# Tuning a nanobody against a DUF2093 domain-containing protein

Target, a DUF2093 domain-containing protein from Pseudomonadota: MLMSQSGRLARLHYLSGGFRQLSAGDHVVCAVSGQTIPLDMLRYWCAERQEAYATAEISVRRHLEGK

Starting nanobody, numbered sequentially along its chain: QVQLQESGGGLVQAGGSLRLSCAASGFTSGILGNGWYRQAPGKEREFVAAITRSGRTNYADSVKGRFTISRDNAKNTVYLQMNSLKPEDTAVYYCAAVSLEYGDLLLYWGQGTQVTVSS

Backbone model:
Amino acid sequence: MLMSQSGRLARLHYLSGGFRQLSAGDHVVCAVSGQTIPLDMLRYWCAERQEAYATAEISVRRHLEGK
Amino acid sequence: QVQLQESGGGLVQAGGSLRLSCAASGFTSGILGNGWYRQAPGKEREFVAAITRSGRTNYADSVKGRFTISRDNAKNTVYLQMNSLKPEDTAVYYCAAVSLEYGDLLLYWGQGTQVTVSS
């Protein structure tokens, strides 16, 4: 039973159709920028790399340019 | 079915220009960004240029100032204008697209178009 998720980093498992929350938390971090992403605002990820991204711009650069 | 089709390649003399096109079809979700890559014989595929949905661009240092990437969203087509071509630009040029599939980002590739720059 989760007591509180506020302010904690969540661990997620990313899938082609969504994600599953593996630990208590209310945000993840962008793999490229380090920016905090609240779970209810998470829109961009890569299941293959198990990474989340803060913006469409960052996600495109990650996929097209590497790194 | 998702498809990217390049066109516009060919043989050109050094100093010349070519314009490559990449037509996208079959994408049910929007395309978030497009890119061009190239691969010369015996070498690894290398990044050439990218453009995001918002229109921001990035270029490899070797082509900066000579190549321009652009996109026509109404036609679902991306272009690479190549000016001041050099023999070292000879390669197969591939277009790429990043699409959002239910939150997951996927990278798609075209089949490639040959560009040959003679000295």
């Amino acid at each position: 039973m989760l007591m509180s998720q506020s302010g904690r980093l969540a661990r997620l498992h990313y899938l082609s159709g969504g994600f599953r929350q593996l630990s208590a938390g209310d945000h993840v971090v962008c793999a490229v920028s380090g920016q905090t992403i609240p779970l209810d605002m998470l829109r961009y990820w890569c299941a293959e790399r198990q990474e989340a991204y803060a913006t469409a711009e960052i996600s495109v650069r990650r996929h097209l340019e590497g790194k | 079915q998702v498809q990217l089709q390049e066109s516009g390649g060919g043989l050109v003399q050094a100093g010349g220009s070519l314009r490559l096109s990449c037509a996208a079809s079959g994408f049910t979700s929007g395309i978030l960004g497009n890119g061009w890559y190239r691969q010369a014989p015996g070498k690894e595929r290398e990044f050439v240029a990218a453009i995001t949905r918002s229109g921001r661009t990035n270029y490899a240092d070797s082509v900066k100032g000579r190549f321009t990437i652009s996109r026509d969203n109404a036609k679902n087509t991306v272009y690479l204008q190549m000016n001041s071509l050099k023999p070292e630009d000879t390669a197969v040029y591939y277009c790429a697209a990043v699409s959002l599939e239910y939150g997951d980002l996927l990278l798609y590739w075209g089949q490639g178009t040959q560009v040959t720059v003679s000295s």

All structures and outcomes here are computed predictions, plausible but untested by experiment.

## Step 1: G33M

Q: Would the nanobody be expected to bind better or worse after G33M?

A: Worse, apparently. Methionine puts a long, flexible side chain where the binder's CDR1 has glycine. Neither version settles reliably on the target, so contacts cannot explain the drop. The starting design remains the reference, the best so far.

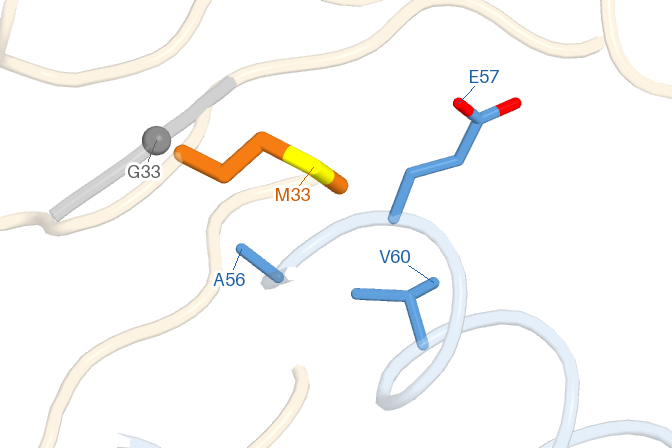
G33M near target Ala56, Glu57 and Val60, with the old binder laid onto the new pose, the old side chain gray, the new one orange and target residues blue. Throughout, dashed lines are the polar contacts of just the one model drawn; the text counts only contacts that most of the models share.

## Step 2: G33F+G103F

Q: Where is G33F+G103F predicted to land relative to the reference?

A: Below it. Binder glycines in CDR1 and CDR3 become phenylalanines, adding bulk and restricting the backbone. No dependable binding mode emerges, and neither mutation can be blamed alone.

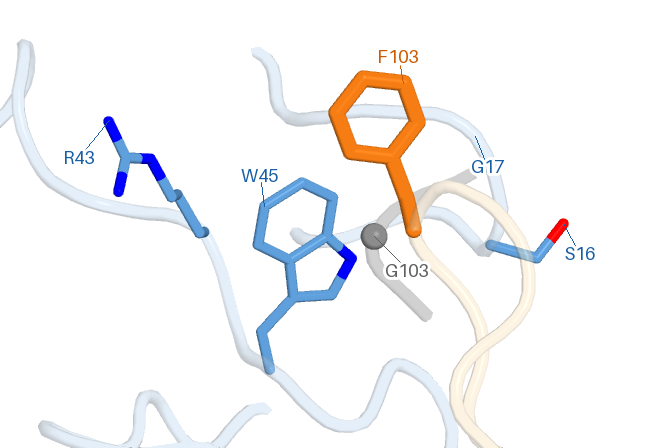
G103F with target Ser16, Gly17, Arg43 and Trp45.

## Step 3: N34G+L105Y

Q: Would swapping the reference for N34G+L105Y improve our hit?

A: No, it is a predicted setback. The binder loses an amide side chain in CDR1 and trades leucine for a larger aromatic in CDR3. Its placement stays uncertain, leaving the cause open.

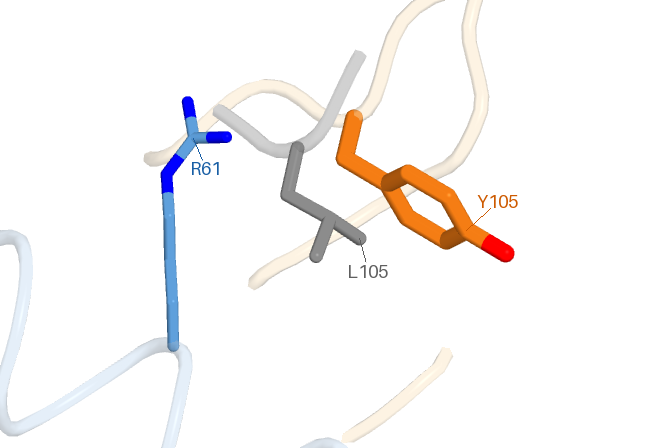
L105Y near target Arg61, with the old binder laid onto the new pose.

## Step 4: G33V

Q: Does G33V sacrifice predicted binding strength?

A: Yes, modelled strength falls, again without a trustworthy pose. Compact, branched valine joins methionine in faring worse at binder position 33, suggesting that glycine's small size or backbone freedom is useful there.

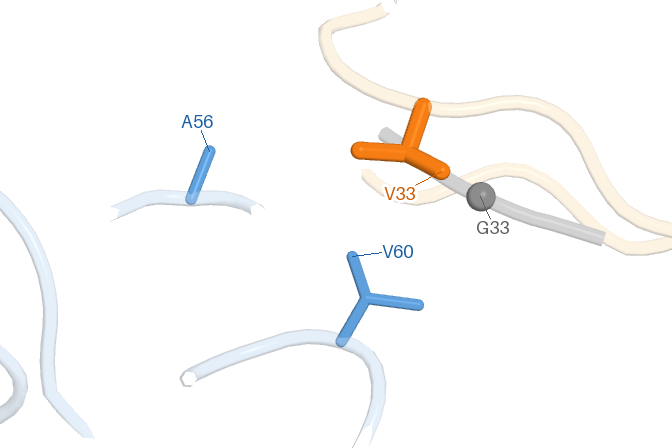
G33V with target Ala56 and Val60.

## Step 5: R56K+L105F

Q: Gain, loss or no change from R56K+L105F?

A: A predicted loss. Lysine preserves the positive charge in the binder's CDR2, while phenylalanine enlarges a hydrophobic side chain in CDR3. The complex is too uncertain to show why the pair does worse.

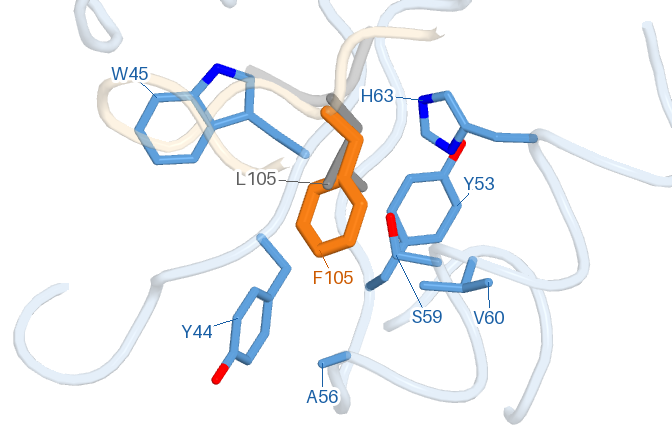
L105F among target residues including Tyr44, Trp45, Ser59 and His63.

## Step 6: R53K+D104Y

Q: Should we expect better or worse binding after R53K+D104Y?

A: Worse, by the prediction. The binder keeps a positive side chain in CDR2 and exchanges a negative one for an aromatic ring in CDR3. There are no reliable contacts to interpret.

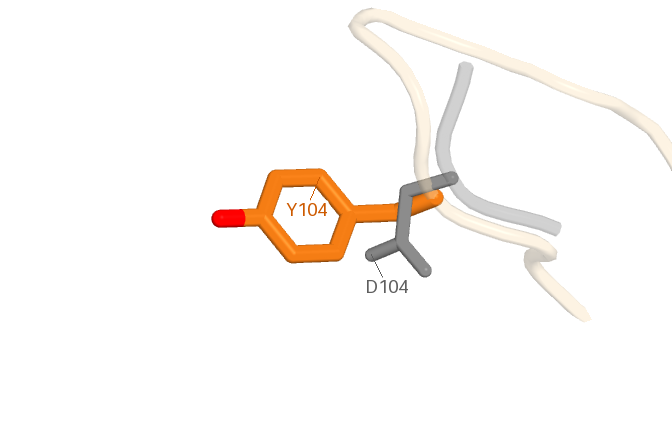
D104Y, with the old binder laid onto the new pose and no target residue near enough to draw.

## Step 7: L105Y

Q: Where does L105Y alone land relative to the reference?

A: Below it, as computed, so tyrosine is unfavorable even without N34G. The pose is still unresolved, but every variant with an aromatic at binder position 105 has done worse, hinting that a ring is too bulky.

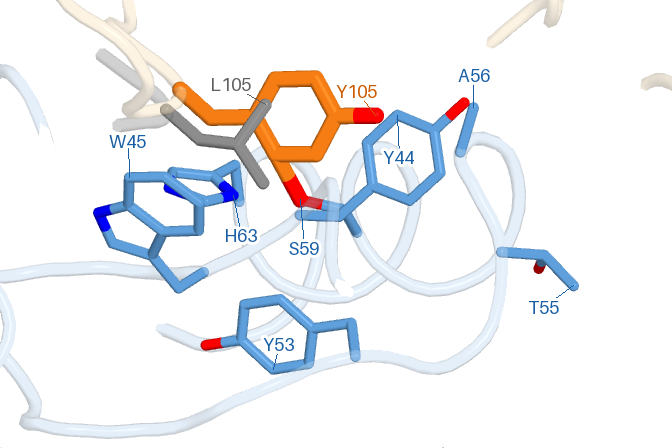
L105Y among target residues including Tyr44, Trp45, Tyr53 and His63.

## Step 8: Y102R

Q: Would replacing the reference with Y102R improve our hit?

A: Yes, it is a predicted improvement. The binder now adopts a well-defined pose, with Arg102 in CDR3 resting against target Gly17. No salt bridge appears for this arginine, so its flexible chain may simply suit that target loop better than a rigid ring. Y102R is carried forward in the new reference.

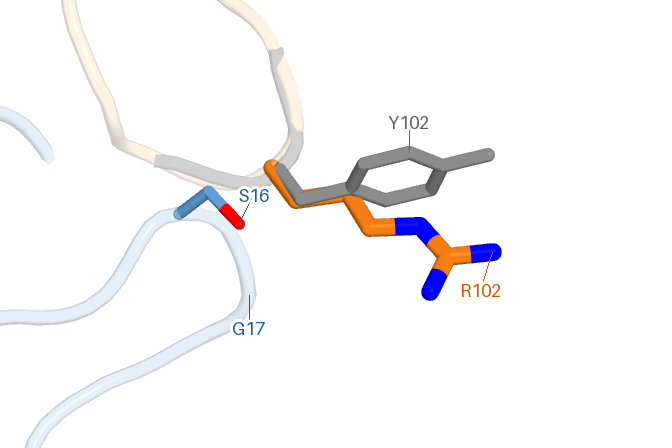
Y102R with target Ser16 and Gly17.

## Step 9: L100V

Q: Does L100V sacrifice modelled binding strength?

A: No, predicted strength is about preserved. Binder Leu100 in CDR3 lies against target Tyr44, whereas the shorter valine only grazes it. Close packing here seems to matter little. The reference keeps leucine.

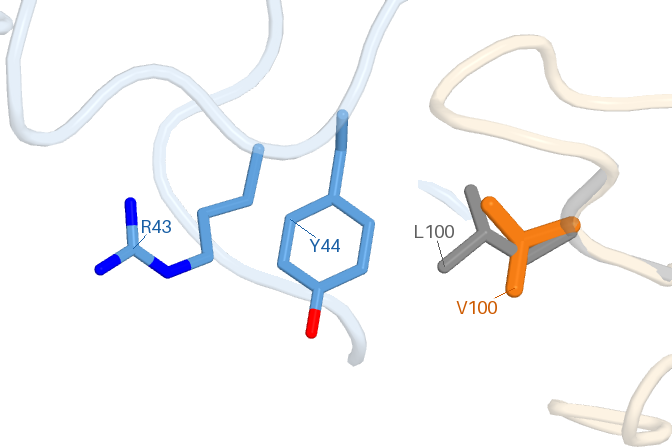
L100V with target Arg43 and Tyr44.

## Step 10: G33K+S54R

Q: Gain, loss or no change from G33K+S54R?

A: A large predicted loss, and the pose becomes uncertain. In the reference, binder Gly33 lightly brushes target Val60 and Leu64, while binder Ser54 in CDR2 hydrogen-bonds to target Glu57. Lysine may force bulk and charge against a hydrophobic helix face, and arginine, despite its complementary charge, may be too long to replace serine. Their effects cannot be separated.

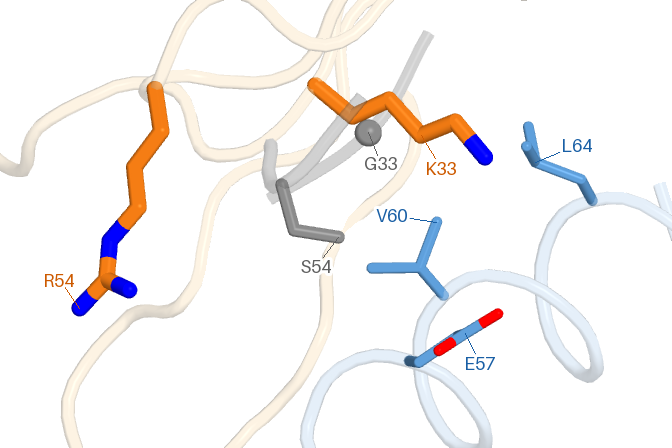
G33K+S54R with target Glu57, Val60 and Leu64.

## Step 11: T52N+G103V

Q: Would predicted binding be better or worse after T52N+G103V?

A: Far worse, apparently, with no settled pose. In the reference, binder Thr52 in CDR2 both packs against and hydrogen-bonds to target Glu57, and binder Gly103 forms a backbone-to-backbone hydrogen bond with target Trp45. Asparagine changes the reach of the polar group and valine may crowd the backbone pairing, so either could be responsible.

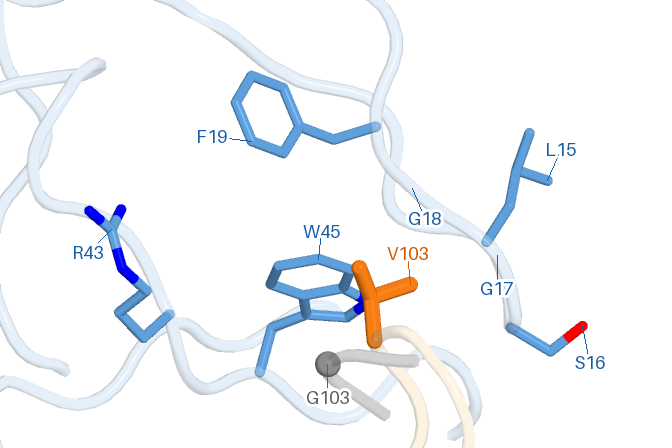
G103V laid onto the earlier pose, near target Leu15 to Phe19, Arg43 and Trp45.

## Step 12: V98I+L105R

Q: Where does V98I+L105R land relative to the reference?

A: Far below it in the prediction, and its placement is unreliable. In the reference's CDR3, Val98 contacts target His63 and Leu64. Binder Leu105 nestles among target Tyr44, Trp45, Ser59 and His63, its backbone hydrogen-bonded to that of Trp45. Burying arginine's charge there is probably costly, though the larger isoleucine may contribute.

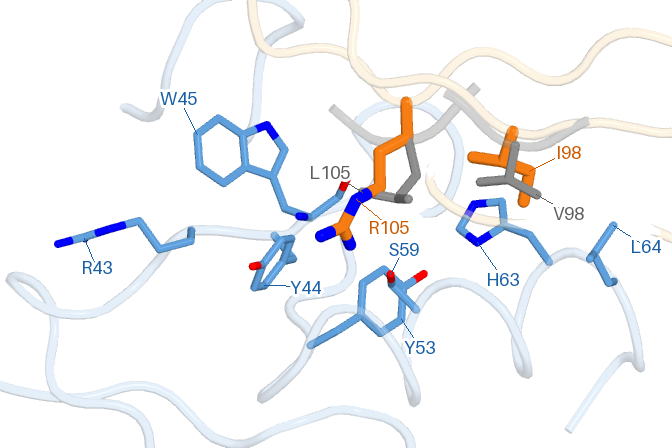
V98I+L105R laid onto the earlier pose, near target Tyr44, Trp45, His63 and Leu64.

## Step 13: G103I

Q: Would swapping the reference for G103I improve our hit?

A: No, it is a major predicted setback. This mutation alone leaves the binder without a convincing pose. Glycine probably lets CDR3 approach closely enough to pair with the backbone of target Trp45. That reading also fits the phenylalanine and valine variants at this position, although both carry another mutation.

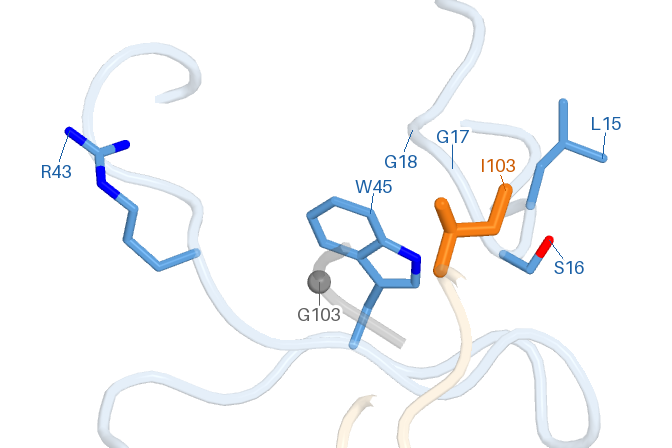
G103I laid onto the earlier pose, near target Leu15 to Gly18, Arg43 and Trp45.

## Step 14: N58S+D104N

Q: Does N58S+D104N sacrifice predicted binding strength?

A: No, computed strength improves greatly. In CDR2, binder Ser58 retains the hydrogen bond to target Glu65 but sheds asparagine's packing against it. In CDR3, binder Asn104 still touches target Ser16 and hydrogen-bonds to the backbone of target Ala47, while its packing shifts from Ala47 to target Trp45.

A smaller hydrogen-bond donor or the removal of a negative charge could help, but these modest contact changes do not settle which. Both mutations enter the reference.

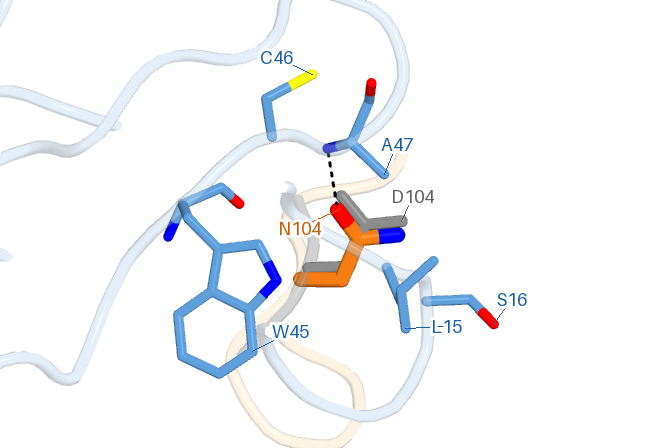
D104N with target Leu15, Ser16, Trp45, Cys46 and Ala47.

## Step 15: G30S+L105V

Q: Gain, loss or no change from G30S+L105V?

A: A predicted gain. Binder position 30 in CDR1 makes no lasting target contact either way. Binder Val105 keeps leucine's contacts with target Tyr44, Trp45, Ser59 and His63, including the backbone hydrogen bond.

Elsewhere, binder Leu32 moves from target Val60 to Ala56, binder Val98 picks up target Val60, and binder Leu107 reaches target His63, while binder Ala50 loses target Leu64. The smaller valine may let the binder settle differently against the helix, though Ser30 could act indirectly. Both mutations are carried forward.

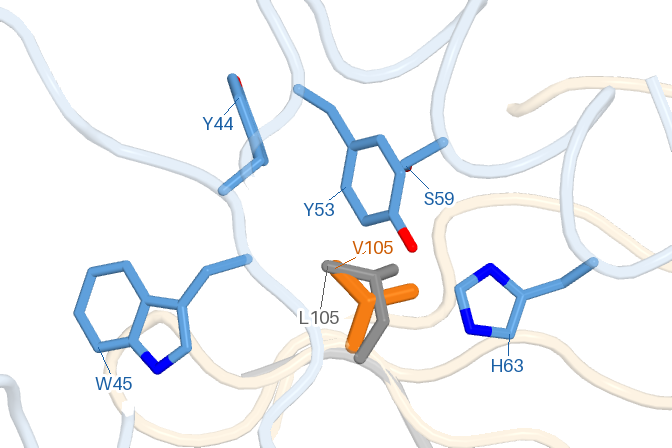
L105V with target Tyr44, Trp45, Tyr53, Ser59 and His63.

## Step 16: N104D+L107I

Q: Would the nanobody be expected to bind better or worse after N104D+L107I?

A: Neither, it should be similar. Binder Asp104 keeps the contact with target Ser16 and the hydrogen bond to target Ala47's backbone, and adds packing against Ala47. Binder Ile107, also in CDR3, meets target His63 as leucine does. Tolerance of aspartate hints that Ser58 matters in step 14, but the other differences prevent a clean comparison. The reference stands.

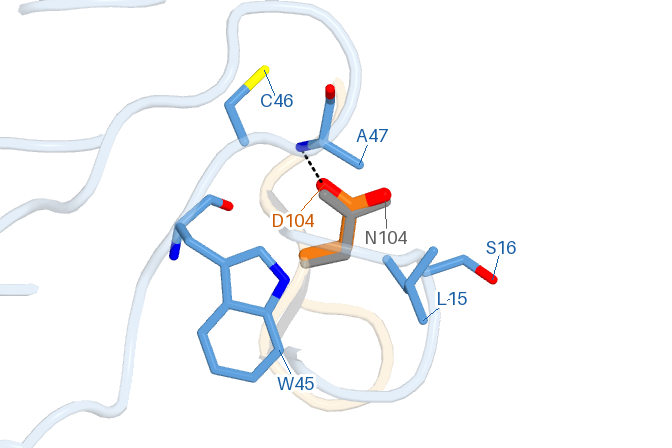
N104D with target Leu15, Ser16, Trp45, Cys46 and Ala47.

## What this target wants from a binder

The best design comes from step 15, carries G30S+N58S+Y102R+D104N+L105V, and is predicted to be far better than the start, with a confidently modelled interface.

Its sequence: QVQLQESGGGLVQAGGSLRLSCAASGFTSSILGNGWYRQAPGKEREFVAAITRSGRTSYADSVKGRFTISRDNAKNTVYLQMNSLKPEDTAVYYCAAVSLERGNVLLYWGQGTQVTVSS

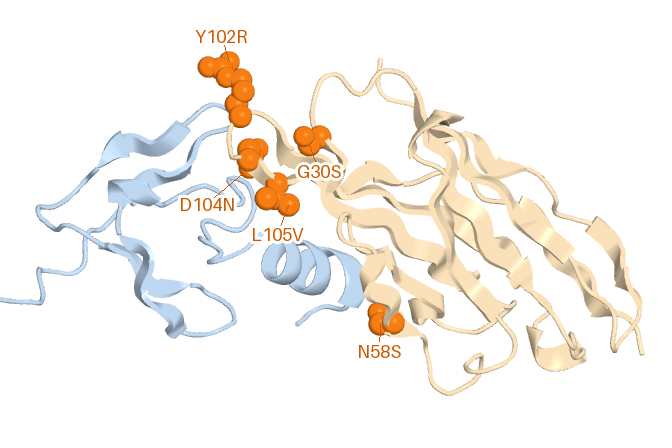
The whole final complex, with the target pale blue, the binder pale orange and side chains that differ from the start as orange spheres.

The predictions favor a CDR3 that pairs its backbone with target Trp45 through binder positions 103 and 105. They prefer glycine at 103 and a compact aliphatic side chain at 105, valine in the best design. Alongside, binder Arg102 against target Gly17 is the only mutation that helps when tested alone. Binder position 104 appears to accept asparagine or aspartate to reach the backbone of target Ala47.

Along the target's helix, the favored design combines hydrophobic packing with short hydroxyl side chains. Binder Leu32, Val98 and Leu107 cover target Ala56, Val60, His63 and Leu64. Binder Thr52 and Ser54 hydrogen-bond to target Glu57, and binder Ser58 to target Glu65. From the binder's framework, Tyr37 packs against target Leu64 and hydrogen-bonds to its backbone, while Phe47 rests on target Glu65.

Conservative aliphatic swaps seem tolerated at binder positions 100 and 107. The predictions argue against adding bulk at binder Gly33 or Gly103, against aromatics at 105 and, on the weaker evidence of a paired mutation, against arginine there.